# Designing a minibinder against a LuxR-related transcriptional regulator

How do you grip a patch of helical surface where greasy leucines lie among arginines and acidic side chains? A binder has to cover the hydrocarbon, yet any polar group it buries along the way gives up water and needs a new partner. That is the problem posed by our target, a LuxR C-terminal-related transcriptional regulator from Gammaproteobacteria.

Here is the target sequence, which may be one domain of the protein: ELVSAITQVMAGKRVIDSELLLNSLGEQDPLSDKERQALRLAADGQSTSEIASALFIAEGTARNYLSEAINKLSAANRIDAARIARQKGWL

And here is our starting point, a helical minibinder of 87 residues: SPAAERALARAIARELVKVFLNSPYLTAESLRTERKKEIVREIFEGMSDDGVRLFKKFAEEEAKKLSGKDRKEFLEVVDTIIEIVNQ

Here is the predicted structure of the unmutated complex.
Amino acid sequence: ELVSAITQVMAGKRVIDSELLLNSLGEQDPLSDKERQALRLAADGQSTSEIASALFIAEGTARNYLSEAINKLSAANRIDAARIARQKGWL
Amino acid sequence: SPAAERALARAIARELVKVFLNSPYLTAESLRTERKKEIVREIFEGMSDDGVRLFKKFAEEEAKKLSGKDRKEFLEVVDTIIEIVNQ
């Protein structure tokens, strides 16, 4: 009974996730390549300093890329921005 | 499961036609960018060959409800999606 209910919930989630991705096909991806790279690293748990090091840029520049990504996605913070971008297939 | 995959294929086909009709940006040409190809592959990730054939069948059924240029353009979108999935 529990296994069947979990299976049904996961199938429904797959449908919802697929519909969200389909909707993004009708949208233009707003992220620049650098914004995307910074957001991916933030989603992996890296700090702004670590992101700057990984991308070979200044920490302030990394912060600006993250801030711009957050603004473009109308997100509350970098984790929310990563969630939205993933749902749309932009990460 | 085959039943879940059939339901998914139908849901994708129905949502695709809705997006097509409501967005000027969804075209066969737009799908050829690397980013959009990645999105298409993710939508169909793990789907069997049978599931993709069911998607095509359901999408063609939706296309019959369209006429003229819309039907032609929607079928071009469907064909491009299948091409991307089959790469």
């Amino acid at each position: 009974e529990l296994v069947s209910a979990i299976t049904q919930v996961m199938a429904g989630k797959r449908v919802i996730d697929s519909e969200l991705l389909l909707n993004s096909l009708g949208e233009q991806d707003p992220l620049s390549d650098k914004e995307r790279q910074a957001l991916r690293l933030a989603a992996d748990g890296q700090s702004t300093s670590e992101i700057a090091s990984a991308l070979f840029i200044a920490e302030g520049t990394a912060r600006n890329y993250l801030s711009e990504a957050i603004n473009k996605l109308s997100a509350a913070n970098r984790i929310d921005a990563a969630r939205i971008a993933r749902q749309k297939g932009w990460l | 499961s085959p039943a879940a995959e059939r339901a998914l294929a139908r849901a994708i086909a129905r949502e695709l036609v809705k997006v097509f009709l409501n967005s000027p940006y969804l075209t066969a040409e737009s799908l050829r960018t690397e980013r959009k190809k990645e999105i298409v592959r993710e939508i169909f990730e793990g789907m069997s060959d049978d599931g993709v054939r069911l998607f095509k069948k359901f999408a063609e059924e939706e296309a019959k409800k369209l006429s003229g240029k819309d039907r032609k353009e929607f079928l071009e979108v469907v064909d491009t999606i299948i091409e991307i999935v089959n790469q």

Every structure and outcome we will see is a computational prediction, untested by experiment. Each design makes replacements in the best binder so far, the parent sequence, and is compared with it.

## Design 1: V19W + L26F

We begin with the binder's Val19, which rests against target Asn23, and its loop residue Leu26, which grazes target Leu25 and Gly26. The design ranks far lower, with no reliable pose to inspect. Tryptophan may be too bulky for a valine's place, though we cannot separate the replacements here.

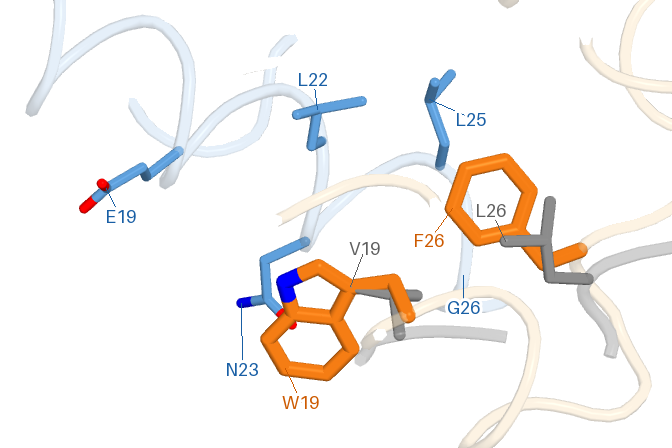
V19W + L26F near target Asn23, Leu25 and Gly26, with old side chains gray, new ones orange and target residues blue. Here and below, any dashes link polar atoms that lie close in one sampled model; some don't hold up in repeat predictions, and the text doesn't count them.

## Design 2: E15N + L31I + E42Q

Binder Glu15 touches target Leu22, hydrogen-bonds to Asn23 and sits against the like-charged Glu19. The binder's Leu31 and Glu42 meet target Leu25 and Leu21, respectively. The ranking hardly moves, so the parent sequence stays. Asn15 keeps only the Glu19 contact, and the other new side chains just skim the target. Relief from repulsion may offset the looser fit.

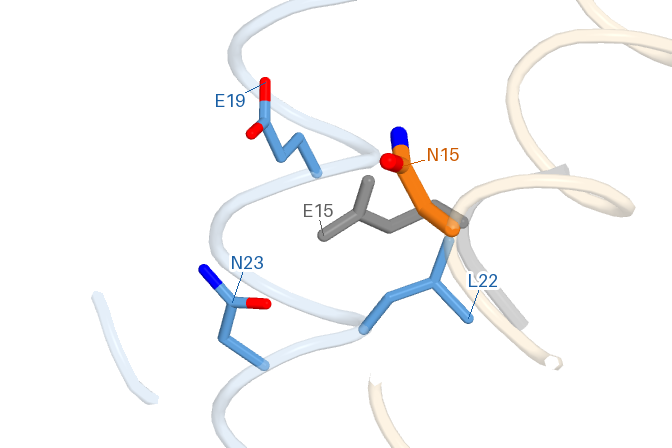
E15N beside target Glu19, Leu22 and Asn23.

## Design 3: E15K + L26F

Now that same binder glutamate beside target Glu19 becomes lysine, and the lightly engaged Leu26 becomes phenylalanine. Again it is a draw, and we keep the parent sequence. Lys15 preserves the glutamate's contacts and Phe26 settles on target Leu25 and Gly26, but binder Lys36 loses its hydrogen bond to the target's Glu27 backbone. Reversing the charge brings no evident reward. Since Phe26 is tolerated here, Trp19 becomes the likelier problem in design 1.

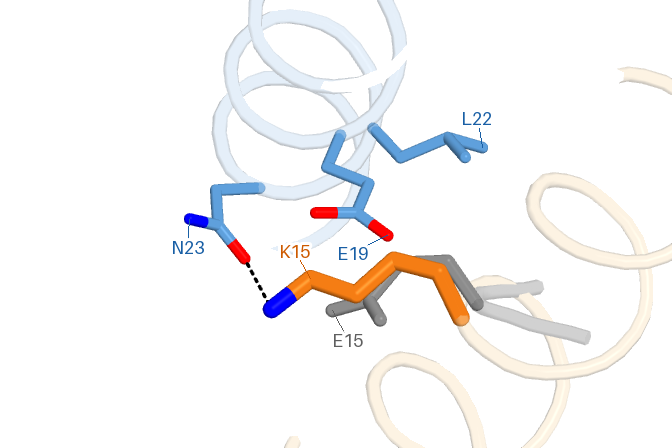
E15K with target Glu19, Leu22 and Asn23.

## Design 4: I12N + E42L

The binder's Ile12 lies on target Leu22, and its Glu42 on target Leu21. This pair ranks far lower, and the binder cannot be placed with confidence. Putting a polar amide against a leucine plausibly spoils a hydrophobic contact, but losing the glutamate could also matter.

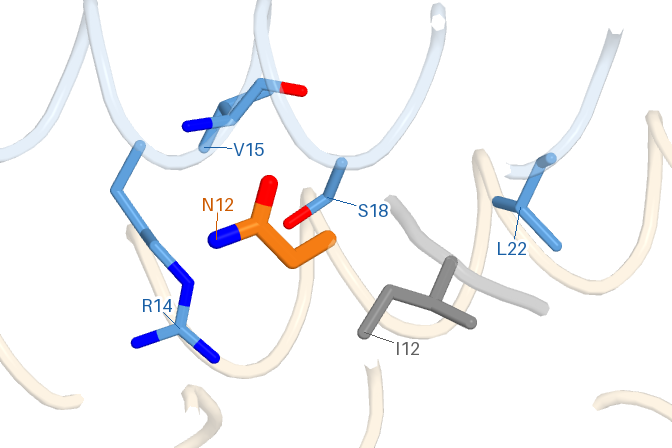
I12N laid onto the parent sequence's pose, near target Val15, Ser18 and Leu22.

## Design 5: L16Y + L26F + E42Q

Binder Leu16 also leans on target Leu22, while Leu26 brushes target Leu25 and Glu42 touches target Leu21. The result ranks lower. Tyr16 now meets target Leu21 and Leu25, Phe26 contacts Leu25, and Gln42 turns up at target Val3. Binder Ile12 leaves target Leu22. I suspect the tyrosine shifts the pose, since the other replacements appeared in designs that held level.

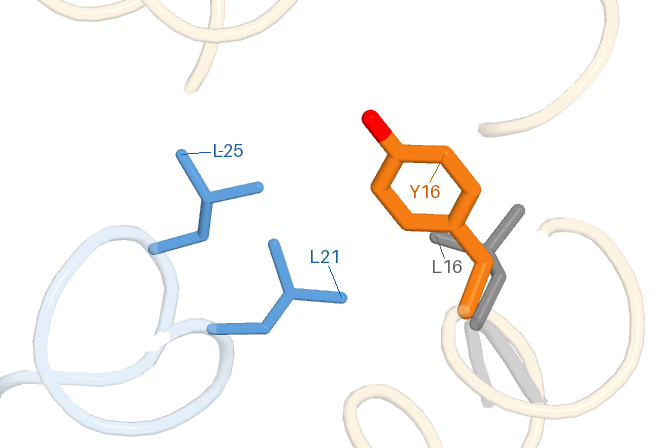
L16Y by target Leu21 and Leu25, with the old binder laid onto the new pose.

## Design 6: L31Y + E42D

We return to the binder's Leu31, on target Leu25, and its Glu42, on target Leu21. These replacements rank below the parent sequence. Tyr31 still reaches Leu25, but the shorter Asp42 scarcely reaches Leu21. Binder Val40 loses target Leu25, and binder Lys36 loses its backbone hydrogen bonds, perhaps because the ring crowds its neighbors.

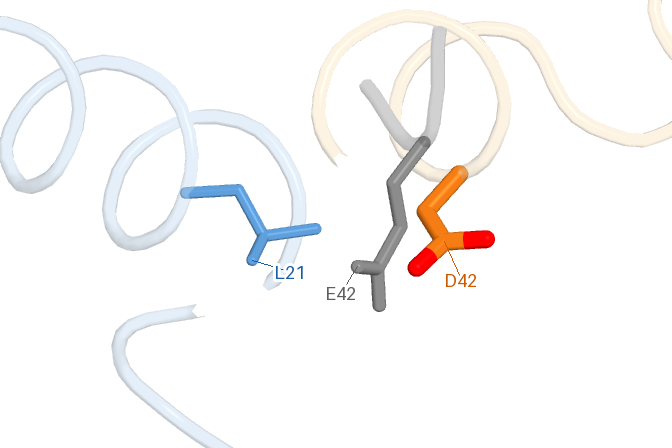
E42D next to target Leu21.

## Design 7: I12L + V19T + E45K

In the parent sequence, Ile12 contacts target Leu22, Val19 contacts target Asn23, and Glu45 hydrogen-bonds through its backbone to target Arg14. This design ranks higher and becomes the parent sequence. Leu12 extends to target Ser18 as well as Leu22, Thr19 adds a hydrogen bond to Asn23, and Lys45 keeps the backbone bond. Binder Leu26 also closes onto target Leu25. Threonine offers valine's shape with a hydroxyl for the target's amide, an appealing explanation, although the credit belongs to the set.

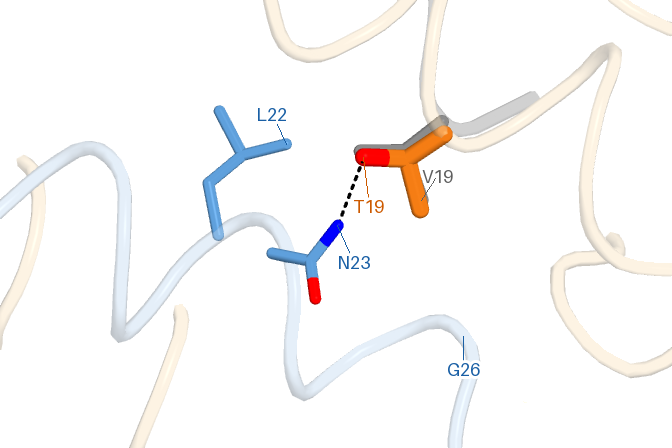
V19T with target Leu22, Asn23 and Gly26.

## Design 8: L12F + R35W + K45Y

Binder Leu12 covers target Ser18 and Leu22, Arg35 sits near the like-charged target Arg36 and Arg40, and Lys45 holds target Arg14 by its backbone. With aromatics at all these positions, the design ranks far lower. Phe12 and Tyr45 keep the old contacts, while Trp35 moves to target Asp29, Gly89 and Trp90. The contacts alone do not explain the drop.

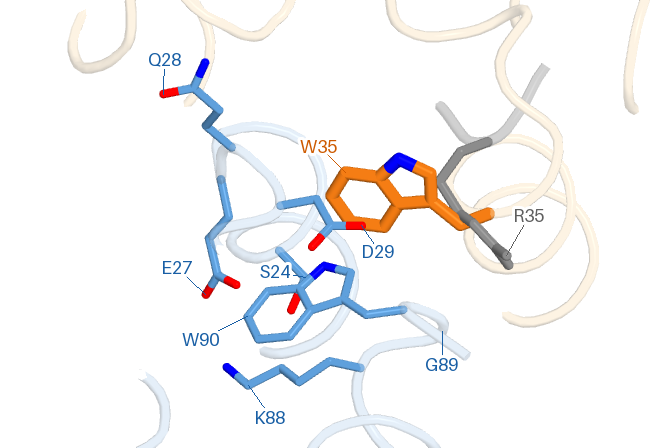
R35W near target Asp29, Gly89 and Trp90.

## Design 9: L12F + F44L

Here Leu12, on target Ser18 and Leu22, is replaced along with binder Phe44, which only grazes target Arg14. The design ranks far below its parent sequence. Phe12 touches just Ser18, Leu44 stays marginal, and binder Glu15 loses its bond to target Asn23. Phe12 recurs from design 8, suggesting a poor fit, though Phe44 might also support the binder's own fold.

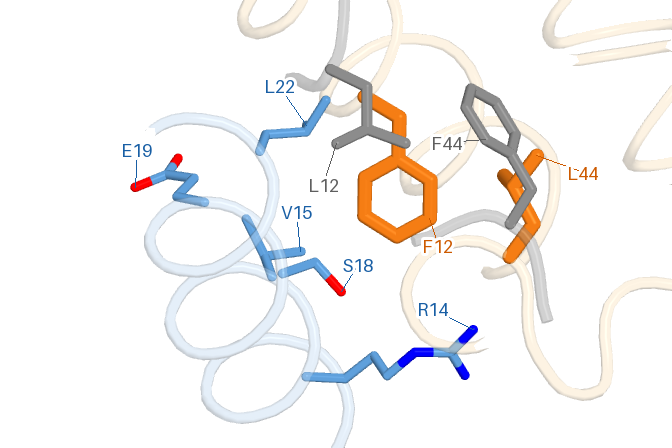
L12F + F44L near target Arg14, Ser18 and Leu22.

## Design 10: S23K + L31Y + R35M

The binder's Ser23 hydrogen-bonds to the backbone of target Gly26, its Leu31 lies on target Leu25, and its Arg35 on target Arg36. We get a far lower rank and no dependable pose. Lysine may be too long for the serine's close approach, and Tyr31 is already suspect, but the cause remains open.

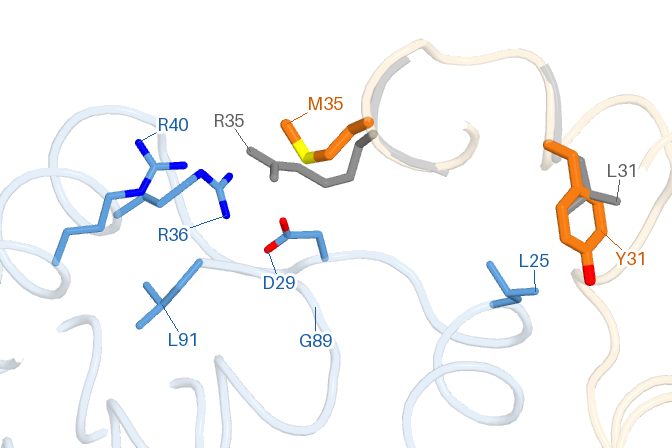
R35M + L31Y laid onto the parent sequence's pose, near target Leu25, Asp29, Arg36 and Arg40.

## Design 11: L26A + V40I

Binder Leu26 and Val40 both press on target Leu25. Shrinking one and enlarging the other ranks higher, giving us a new parent sequence. Ile40 stays on Leu25, and Ala26 merely skims target Gly26. Binder Lys36 loses its bond to target Glu27, and binder Glu42 slips off target Leu21. Isoleucine's extra carbon may fill space better, though the contacts show no clear gain.

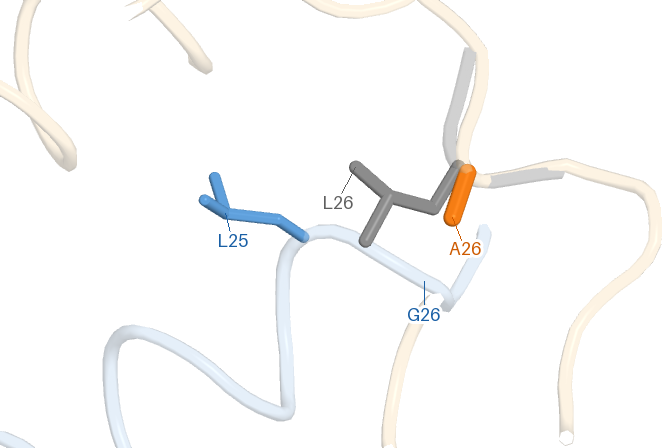
L26A beside target Leu25 and Gly26.

## Design 12: A4E + E15Q

The binder's Ala4 hardly reaches target Ala11, and its Glu15 contacts target Glu19, Leu22 and Asn23. This combination ranks far lower. Yet Glu4 now rests on Ala11, and Gln15 retains the packing and the hydrogen bond. A charge against a nonpolar alanine could be costly, but nothing in the contacts accounts for so large a fall.

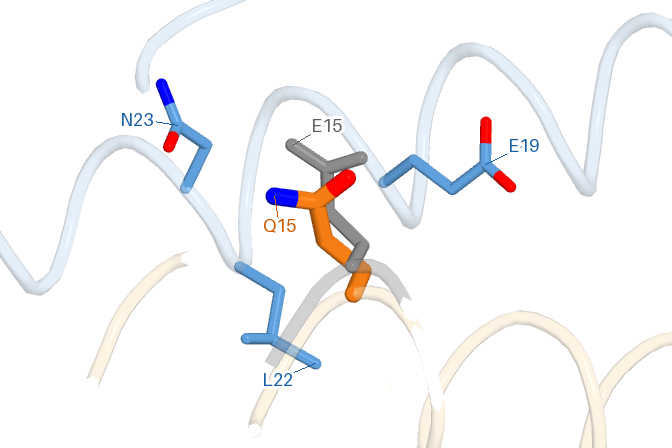
E15Q with target Glu19, Leu22 and Asn23.

## Design 13: Y25N + A26L

In the binder's loop, Tyr25 lies against target Gly26 and Gln28, and Ala26 grazes Gly26. The design ranks higher, and we carry both replacements forward. Asn25 makes no lasting target contact, while the restored Leu26 returns to target Leu25. Binder Lys36 regains target Glu27 and binder Glu42 regains target Leu21, although binder Ser23 loses its hydrogen bond. Perhaps the loop seats better with leucine back and the ring gone.

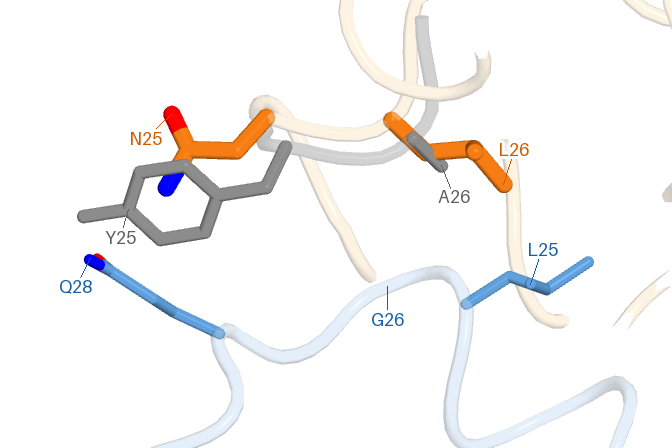
Y25N + A26L near target Leu25, Gly26 and Gln28.

## Design 14: A4E + L8F

Binder Ala4 sits just off target Ala11, and binder Leu8 lies across target Arg14 and Val15. The rank falls far below that of the parent sequence. Glu4 finds no stable partner, and Phe8 adds target Ser18 to the leucine's contacts. The ring may be oversized, but Glu4 also featured in design 12.

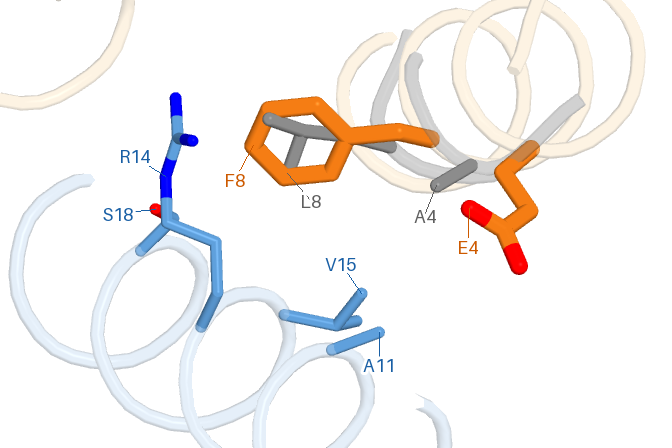
L8F + A4E near target Ala11, Arg14, Val15 and Ser18.

## Design 15: L31Q + R35Q

Binder Leu31 contacts target Leu25. In this parent sequence, binder Arg35 forms a salt bridge with target Asp29, despite the target's nearby Arg36 and Arg40. Glutamine at both positions ranks far lower. Gln31 hydrogen-bonds to the Leu25 backbone, and Gln35 only brushes target Gly89 and Trp90. The new bond probably cannot repay the lost hydrophobic packing and salt bridge.

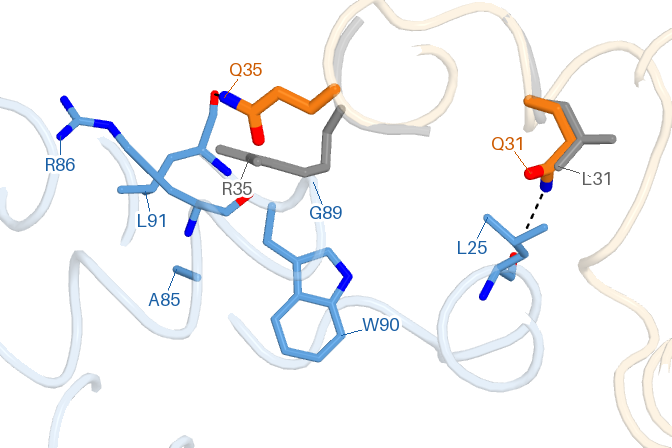
R35Q + L31Q near target Leu25, Gly89 and Trp90, with the old binder laid onto the new pose.

## Design 16: L8F + E15Q + S67D

Binder Leu8 covers target Arg14 and Val15, Glu15 hydrogen-bonds to target Asn23, and Ser67 has no consistent target contact. Together, the replacements rank far lower. Phe8 again reaches target Ser18, Gln15 loses the Asn23 bond, and Asp67 stays unengaged. The contacts with target Glu27 and Leu21 made by binder Lys36 and Glu42 also vanish. Phe8 and Gln15 both recur from poorly ranked designs, so either could contribute.

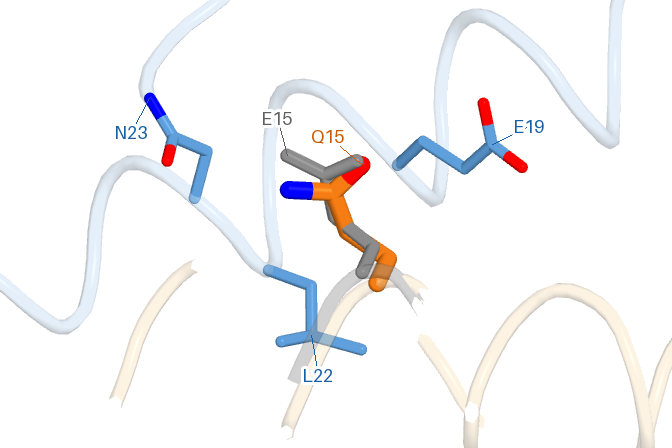
E15Q alongside target Glu19, Leu22 and Asn23.

## Design 17: L8M + K36R

Binder Leu8 rests on target Arg14 and Val15, while binder Lys36 lies along target Leu25 and hydrogen-bonds to the backbones of Leu25 and Glu27. This design ranks lower. Met8 keeps the leucine's contacts, but Arg36 gives up the bond to Leu25. Lysine's compact amine may suit those backbone carbonyls better, or methionine's flexibility may carry a cost.

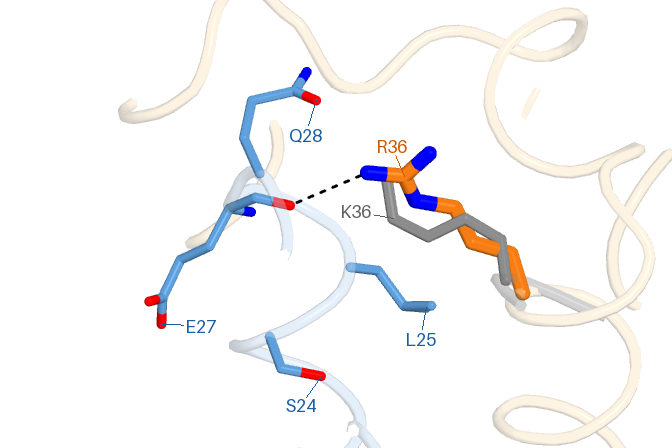
K36R with target Ser24, Leu25 and Glu27.

## The final sequence: I12L + V19T + Y25N + V40I + E45K

Design 13 is the best overall, ranking far higher than the start, with a confidently predicted interface.

Its sequence is: SPAAERALARALARELVKTFLNSPNLTAESLRTERKKEIIREIFKGMSDDGVRLFKKFAEEEAKKLSGKDRKEFLEVVDTIIEIVNQ

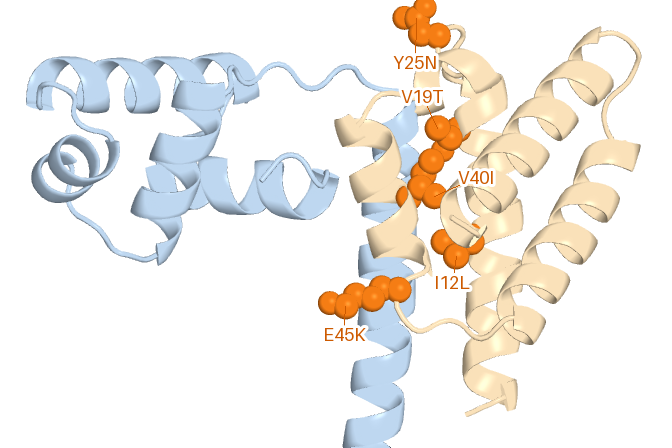
The final complex, with the target pale blue, the binder pale orange and side chains that differ from the start as orange spheres.

So what does this target want? The predictions favor aliphatic side chains over its leucines: binder Leu12, Leu16 and Ile43 on target Leu22, binder Ile39 and Ile43 on target Leu21, and binder Leu26, Leu31, Ile39 and Ile40 around target Leu25. Binder Leu8 extends that cover to target Arg14 and Val15.

Around this core, they favor well-placed polar partners: binder Thr19 and Glu15 for target Asn23, binder Lys36 for the target backbone at Leu25 and Glu27, and binder Arg35 for target Asp29. The backbone at binder positions 43 and 45 holds target Arg14.

They disfavor designs with aromatic rings at binder positions 8, 12, 16, 19 or 31, polar amides at 12 or 31, or glutamate at 4. Removing the apparent charge conflicts at 15 and 35 never comes with a gain. Because replacements always arrive in groups, treat each single-position lesson as an inference.